# Substitutions in an antibody against a Micromonospora TIR domain

An exposed aspartate sits in a loop just past an alanine-rich helix of the target, a TIR domain-containing protein from Micromonospora. Nearby lie two strands and a second helix ending in a pair of arginines. The starting antibody Fv was modelled across this surface.

Target sequence: MNAFVSYSRRDNPLGRLAEIEALLSRIDTIYIDDLHHPLDVDRHVAVIAALDAADAFIAVASPHYPQTPWTRYEVKEAARRGLPLLLLTETDAIRSARYDELLPSCDRDSLTPQATIATA

Starting heavy and light chains: VH: QVQLVQSGAEVKKPGASVKVSCKASGYTFPNNLMHWVRQAPGQGLEWMGYININVDITEYNQKFKDRVTMTRDTSTSTVYMELSSLRSEDTAVYYCARPGSLSRTIKYWGQGTLVTVSS VL: DVVMTQSPLSLPVTLGQPASISCRSSQSLVDVFGTNNLHWFQQRPGQSPRRLIYKVSNRSSGVPDRFSGSGSGTDFTLKISRVEAEDVGVYYCSQRLNQKYTFGGGTKVEIK

Computed backbone of the complex, before any changes:
Amino acid sequence: MNAFVSYSRRDNPLGRLAEIEALLSRIDTIYIDDLHHPLDVDRHVAVIAALDAADAFIAVASPHYPQTPWTRYEVKEAARRGLPLLLLTETDAIRSARYDELLPSCDRDSLTPQATIATA
Amino acid sequence: QVQLVQSGAEVKKPGASVKVSCKASGYTFPNNLMHWVRQAPGQGLEWMGYININVDITEYNQKFKDRVTMTRDTSTSTVYMELSSLRSEDTAVYYCARPGSLSRTIKYWGQGTLVTVSS
Amino acid sequence: DVVMTQSPLSLPVTLGQPASISCRSSQSLVDVFGTNNLHWFQQRPGQSPRRLIYKVSNRSSGVPDRFSGSGSGTDFTLKISRVEAEDVGVYYCSQRLNQKYTFGGGTKVEIK
């Protein structure tokens, strides 16, 4: 299983991301952008490529997740792609989750494709 | 145990439409893609597209984009594929197919629905 | 789009002998995770397809170990070490690199 890991940078400094990588060690390969992004690739392009290739989406629960435009974008694009959702809870447990746990019902109506953002 | 049960065989005339159903059961995980794949007699597999059941988003093979519509009924765990403006070349077995848990690779296949288009 | 080319299209095999099926893609199937997104499906006569091997070499549940997959990039191989009567059918390679499936033309395995 290859997984895309989505998180708030505000809540997750590099030391915490290394711990998260260790907690997810049973997963074949994970993509944590601040640890794994390819050199000299536009961040938006890299994130879309990783979402297109992933088998699952892992959301790291934290106080500011998914409050930023960037993390909301990741959640919406993962939901649009039908990626299975796993939640890494604030107590470091992993469980299945539904996207409506991350996005209020009003935001779910905005999950229609956003092609113009994907090209930027 | 995931099971995909499709509607029965259909015979249609050229220019008509067909709507094939696929009812899913045994699904407890939120993987919500359903693919449709067809196979003409004596020929290979041809991907038609998928529907994301959870958010009602579709992705179609460009070949079928103007003639195919995929829909869902979440209350009955059923997806539908409708193909319009039927031609004799659309004679095929139509399969619904679904990824496994924590995967986007097709694993489970319906039994297939034969659609015959004849004058 | 990605074109999948299989060879041979027809493969008559003596029972108990090995069989090898080749699949070539028009572009690399390696994704950003370093995974080759090449899959194999088996369709026995009169049956729905079933997933045989996913991501090059991973056998699906219930698939005998006489089936193996190998390859990388654009060139992939399915091997059956000792063909049995139940292995008769059509074998398809497939890719999902761009969220769209494309299938090879199929290889029909028959007993001589």
């Amino acid at each position: 299983m290859n997984a895309f890991v989505s998180y708030s940078r505000r809540d997750n400094p590099l030391g915490r991301l290394a711990e998260i990588e260790a907690l997810l060690s049973r997963i074949d390969t994970i993509y944590i952008d601040d640890l794994h992004h390819p050199l000299d690739v536009d961040r938006h392009v890299a994130v879309i490529a990783a979402l297109d290739a992933a088998d699952a989406f892992i959301a790291v629960a934290s106080p500011h997740y998914p409050q930023t435009p960037w993390t909301r974008y990741e959640v919406k694009e993962a939901a649009r792609r039908g990626l299975p959702l796993l939640l890494l809870t604030e107590t470091d447990a992993i469980r299945s989750a539904r996207y409506d746990e991350l996005l209020p019902s009003c935001d779910r109506d905005s999950l229609t494709p956003q092609a113009t953002i994907a090209t930027a | 145990q995931v099971q995909l049960v499709q509607s029965g065989a259909e015979v249609k005339k050229p220019g008509a439409s067909v709507k094939v159903s696929c009812k899913a059961s045994g699904y407890t995980f939120p993987n919500n893609l359903m693919h449709w794949v067809r196979q003409a007699p004596g020929q290979g597999l041809e991907w038609m597209g998928y529907i994301n059941i959870n958010v009602d988003i579709t992705e179609y093979n460009q070949k079928f984009k103007d003639r195919v519509t995929m829909t869902r009924d979440t209350s009955t765990s059923t997806v539908y594929m409708e193909l319009s403006s039927l031609r004799s070349e659309d004679t095929a077995v139509y399969y619904c197919a679904r990824p496994g848990s924590l995967s986007r690779t097709i694993k489970y296949w319906g039994q297939g629905t034969l659609v015959t288009v004849s004058s | 789009d990605v074109v999948m080319t299989q060879s041979p299209l027809s493969l008559p095999v003596t029972l108990g002998q090995p069989a090898s099926i080749s699949c070539r893609s028009s572009q690399s199937l390696v994704d950003v995770f370093g995974t080759n997104n090449l899959h194999w499906f088996q369709q026995r006569p009169g049956q729905s397809p079933r997933r045989l091997i996913y991501k090059v070499s991973n056998r699906s549940s219930g698939v005998p170990d006489r089936f193996s997959g190998s390859g990388s990039g654009t060139d992939f191989t399915l091997k059956i070490s000792r063909v049995e009567a139940e292995d008769v059918g059509v074998y398809y390679c497939s890719q999902r690199l761009n969220q769209k499936y494309t299938f090879g033309g199929g290889t029909k395995v028959e007993i001589k």

All structures and changes in binding described here were predicted by a computer model, not measured. Residues are numbered sequentially along each chain, not by an antibody scheme. Each variant was made from the best design so far and compared with it.

## Light F33→L

Light F33→L, in CDR-L1, was expected to be a much weaker binder. The phenylalanine had covered target N2, A3, T29, I30 and Y31 on the strands, along with A50, A53 and A54. With leucine, the complex could not be modelled reliably. A smaller, branched side chain probably could not span this patch as a flat ring did. F33 stayed.

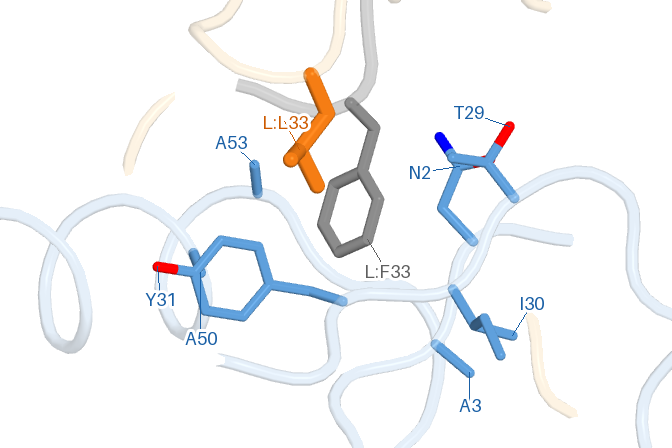
Light F33→L laid onto the earlier pose, with the old side chain in gray, the new one in orange and target residues, including N2, Y31, A50 and A53, in blue. Dashes in these pictures mark polar contacts in a single prediction; some don't hold up in repeat predictions, and the text doesn't count them.

## Heavy F29→Y

The predicted effect of heavy F29→Y, in CDR-H1, was negative. F29 had rested against target S96, and the tyrosine variant found no dependable pose. The added hydroxyl may have been hard to accommodate, though the contacts did not establish this. The substitution was dropped.

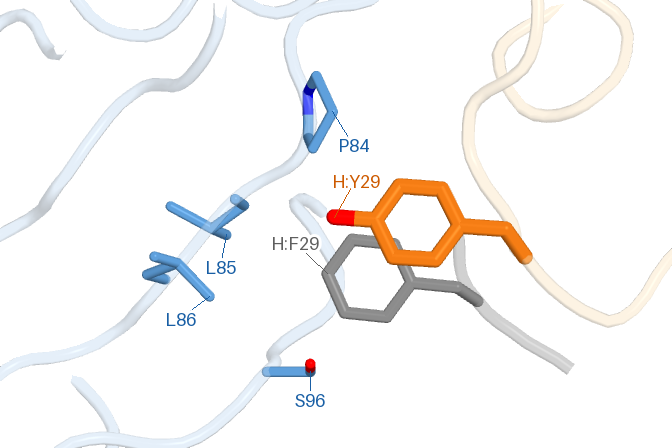
Heavy F29→Y with target P84, L85, L86 and S96.

## Heavy I57→E

Heavy I57→E, in CDR-H2, ranked higher. Both side chains lay against target R80. Glutamate plausibly kept that packing while placing a negative charge near the arginine, although no salt bridge was modelled. This became the best design so far.

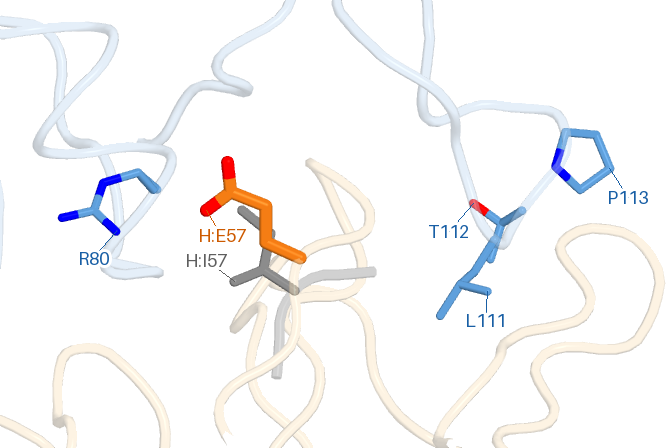
Heavy I57→E with target R80, L111, T112 and P113.

## Light F33→L / light R96→Y

Combining light F33→L / light R96→Y gave a variant expected to bind more weakly, and its pose shifted. Leucine still met target N2, T29, Y31 and A53, but lost A3, I30, A50 and A54. In CDR-L3, R96 had by now only brushed target D52, A53 and D55, and tyrosine held no lasting contact. The smaller footprint at position 33 and the lost positive charge could both have contributed. Neither substitution was kept.

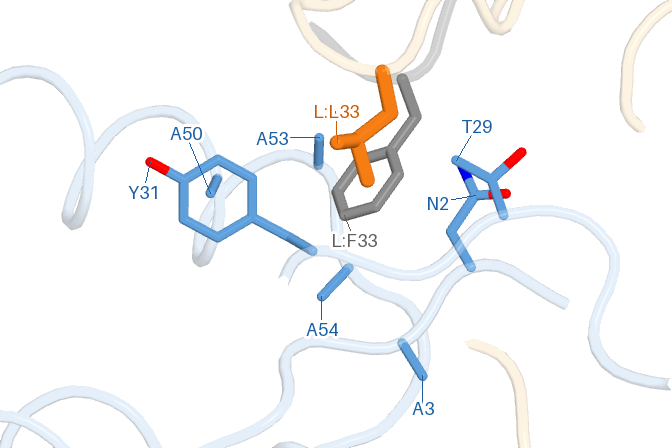
Light F33→L with target N2, T29, Y31, A53 and their neighbors.

## Heavy F29→A / heavy I53→V

Heavy F29→A / heavy I53→V ranked about level with the best design so far. F29 no longer engaged the target consistently in this background, and neither did alanine. In CDR-H2, I53 had no stable contact, while valine just grazed target A115. Trimming these peripheral side chains apparently cost little and gained little, so the pair was set aside.

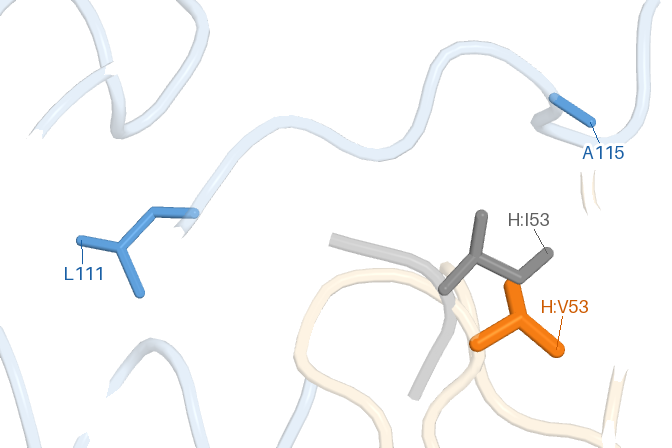
Heavy I53→V with target L111 and A115.

## Heavy N54→L

For heavy N54→L, in CDR-H2, the predicted effect was strongly negative. The asparagine had no persistent target contact, yet the leucine variant could not be placed with confidence. Lost contacts therefore did not explain the result. A small polar residue may have supported the loop's shape, and N54 was retained.

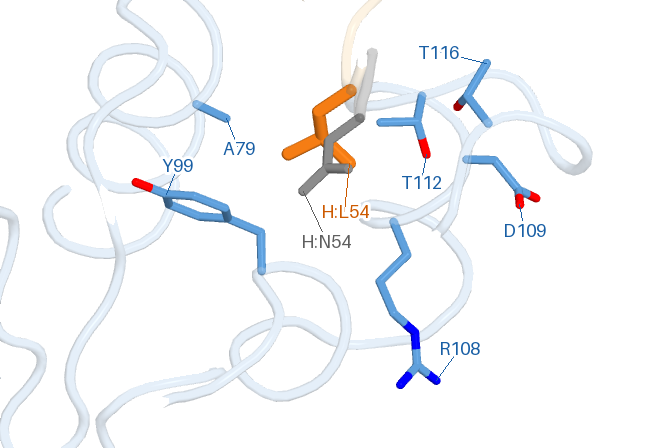
Heavy N54→L with target A79, Y99, D109 and others nearby.

## Heavy N32→L / heavy N54→Y

Heavy N32→L / heavy N54→Y ranked far lower. N32, in CDR-H1, had only skimmed target G82, and N54 had no regular partner. With the replacements, no reliable pose emerged. Greater bulk at position 54 would fit this result and the previous one, but the share of N32→L was unknown. Both asparagines stayed.

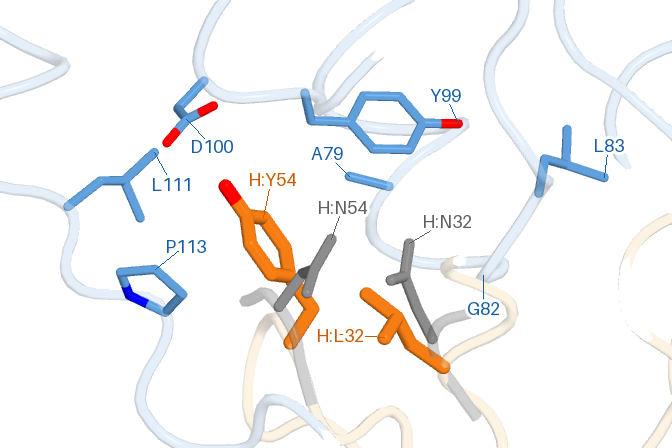
Heavy N32→L / heavy N54→Y with target residues including A79, G82, L83 and Y99.

## Heavy E57→S

Heavy E57→S was expected to be a far weaker binder. Glutamate had packed against target R80, which serine scarcely reached. Light N98 gained a contact with target D52, evidently too little to compensate. Taken with the earlier isoleucine, this suggested that position 57 benefited from both reach and negative charge. E57 was kept.

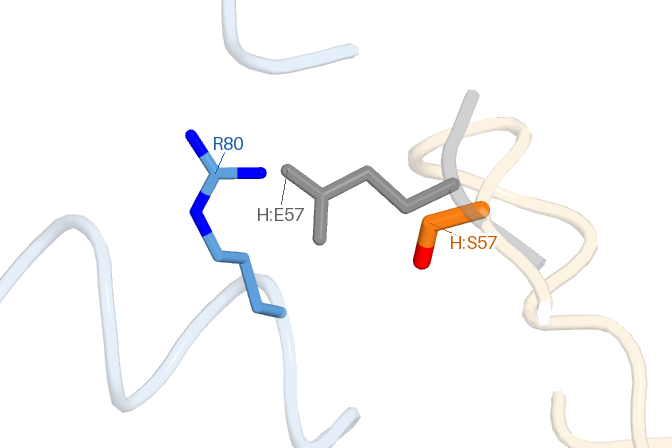
Heavy E57→S beside target R80.

## Heavy R104→M

Heavy R104→M, in CDR-H3, left predicted binding essentially unchanged. Arginine had hydrogen-bonded to the backbone of target L51, D52 and A54 and leaned on D55 and L83. Methionine gave up those bonds, made one through its own backbone to D55, and packed against D55, G82 and L83. The exchange appeared roughly even and was not adopted.

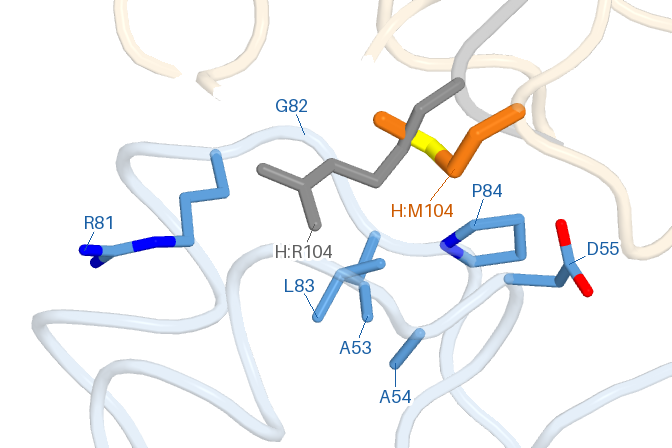
Heavy R104→M with target D55, G82, L83 and surrounding residues.

## Heavy N31→L

With heavy N31→L, in CDR-H1, the ranking fell steeply. N31 had lightly touched target G82 and P84, and the leucine variant had no trustworthy pose. Such faint contacts hardly accounted for the drop, which may have reflected a disturbed loop. The variant was discarded.

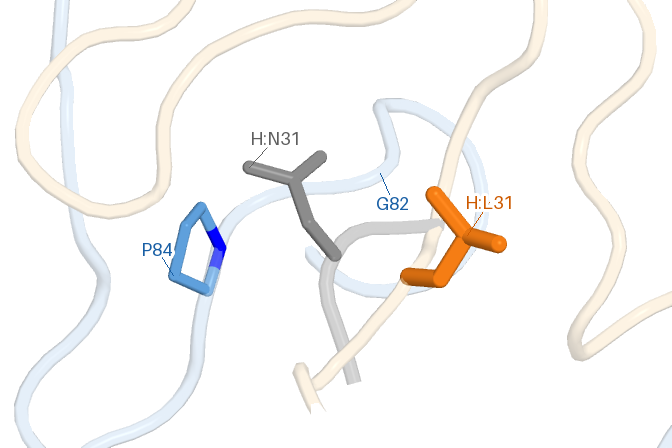
Heavy N31→L laid onto the earlier pose, with target G82 and P84.

## Heavy N31→D / heavy N32→R

Heavy N31→D / heavy N32→R had a negative predicted effect. Both asparagines had grazed target G82, N31 also touching P84, and neither charged replacement held on to the target. A new salt bridge from light R96 to target D55 did not rescue the variant. Neutral amides may have suited this edge of the site better, though the two substitutions could not be separated. Neither was carried forward.

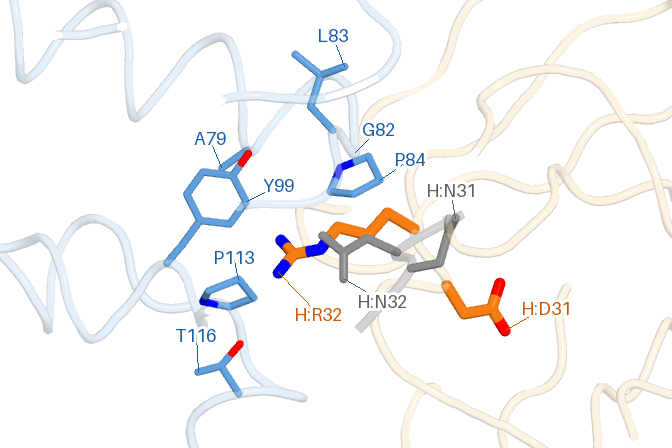
Heavy N31→D / heavy N32→R with target residues including G82, L83 and P84.

## Heavy R104→M / light D31→N

The pair heavy R104→M / light D31→N was expected to be a stronger binder. Methionine again replaced arginine's hydrogen bonds with a backbone bond to target D55 and packing on D55, G82 and L83. In CDR-L1, asparagine sat against target A53, as aspartate had. The pose shifted, letting light N37 hydrogen-bond to the backbone of target A53. Light R96 also bonded to the backbone of target A54 and formed a salt bridge with D55.

Since R104→M alone had been neutral, the gain pointed to D31→N, at least alongside methionine. Removing a negative charge near target D52 and D55 may have eased repulsion. Both substitutions entered the best design so far.

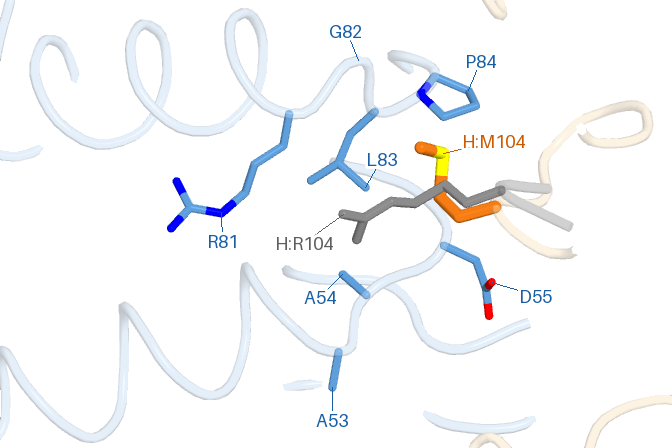
Heavy R104→M with target A53, A54, D55, G82, L83 and their neighbors.

## Light L97→S

Light L97→S, in CDR-L3, moved the design up the ranking. Leucine had made only glancing contact with target D52, and serine made none that lasted. Next to it, light N98 lost its packing and backbone hydrogen bond with D52. However, light R96 gained a bond to the D52 backbone and packing on target A53, while light Q99 settled against target R81. The smaller residue probably let the loop reposition its neighbors. S97 was carried forward.

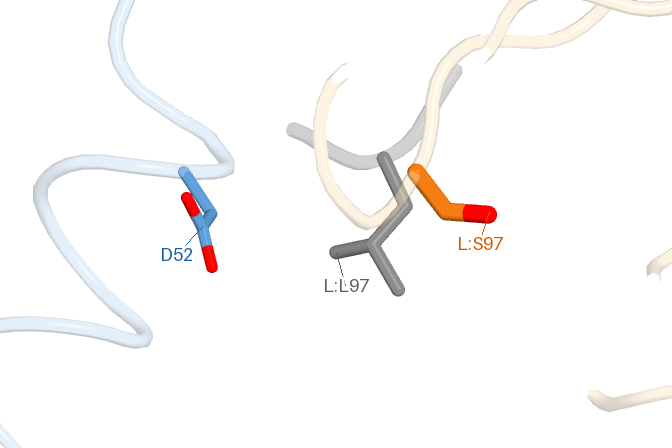
Light L97→S near target D52.

## Light F33→Y

Light F33→Y made no appreciable difference to predicted binding. Tyrosine preserved all of phenylalanine's packing across the strands and alanines, and added a hydrogen bond to the backbone of target A50. The cost of taking a hydroxyl out of water may have offset that bond. F33 remained.

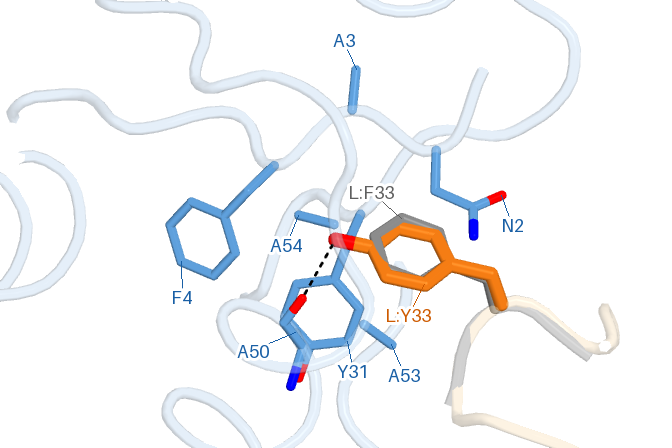
Light F33→Y with target residues including N2, A3, Y31, A50 and A54.

## Heavy T58→S / light F33→Y

Heavy T58→S / light F33→Y ranked about the same as the best design so far. Neither threonine nor serine at this CDR-H2 position engaged the target steadily. Tyrosine again kept the ring's contacts and bonded to the backbone of target A50. Serine thus seemed to add nothing, and the pair was not kept.

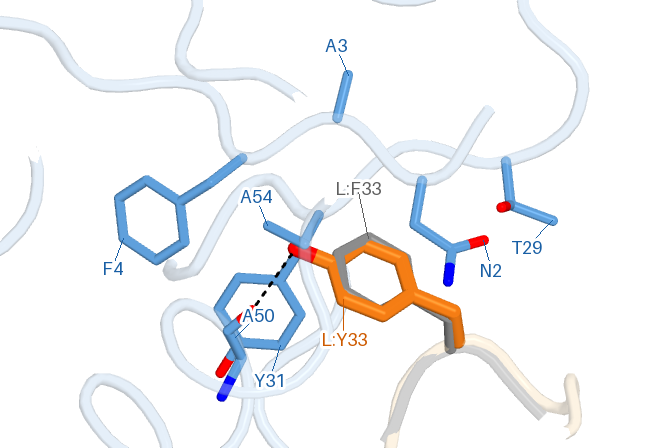
Light F33→Y with target residues including N2, T29, Y31 and A50.

## The best design overall

The best design carried heavy I57→E / heavy R104→M / light D31→N / light L97→S. It was expected to be a much stronger binder than the starting antibody, and its interface was modelled with confidence.

Its sequences were: VH: QVQLVQSGAEVKKPGASVKVSCKASGYTFPNNLMHWVRQAPGQGLEWMGYININVDETEYNQKFKDRVTMTRDTSTSTVYMELSSLRSEDTAVYYCARPGSLSMTIKYWGQGTLVTVSS VL: DVVMTQSPLSLPVTLGQPASISCRSSQSLVNVFGTNNLHWFQQRPGQSPRRLIYKVSNRSSGVPDRFSGSGSGTDFTLKISRVEAEDVGVYYCSQRSNQKYTFGGGTKVEIK

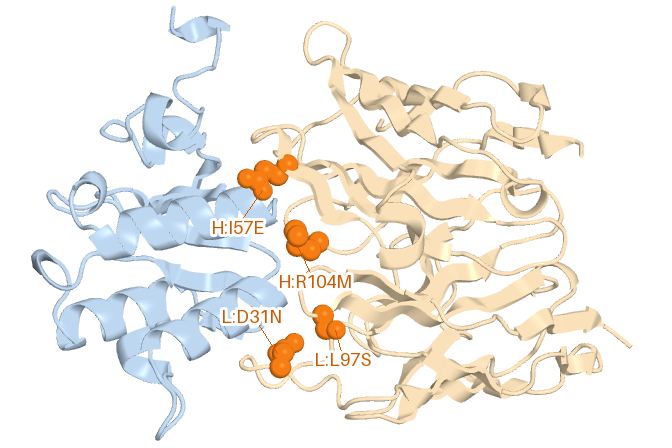
The final complex, with the target in pale blue, the antibody in pale orange and side chains that differ from the start as orange spheres.

## What this target wants from a binder

The predictions favored an aromatic ring at light 33, either phenylalanine or tyrosine, lying across target N2, Y31 and the alanines of the adjacent helix. They also favored glutamate at heavy 57, against target R80.

Around target D52 to D55, the best model used positive and neutral polar side chains. Light K55 and R96 formed salt bridges with D55, and light R96 and N37 bonded to exposed backbone. A neutral asparagine at light 31, paired with methionine at heavy 104, was preferred, as was a small serine at light 97. Heavy N52 and light Q99 added hydrogen bonds along target A79 to R81, though these two positions were never varied.

The predictions argued against leucine at light 33, serine at heavy 57 and tyrosine at heavy 29. They also favored leaving heavy N31, N32 and N54 alone: these asparagines made little or no contact, yet every variant that replaced any of them ranked lower.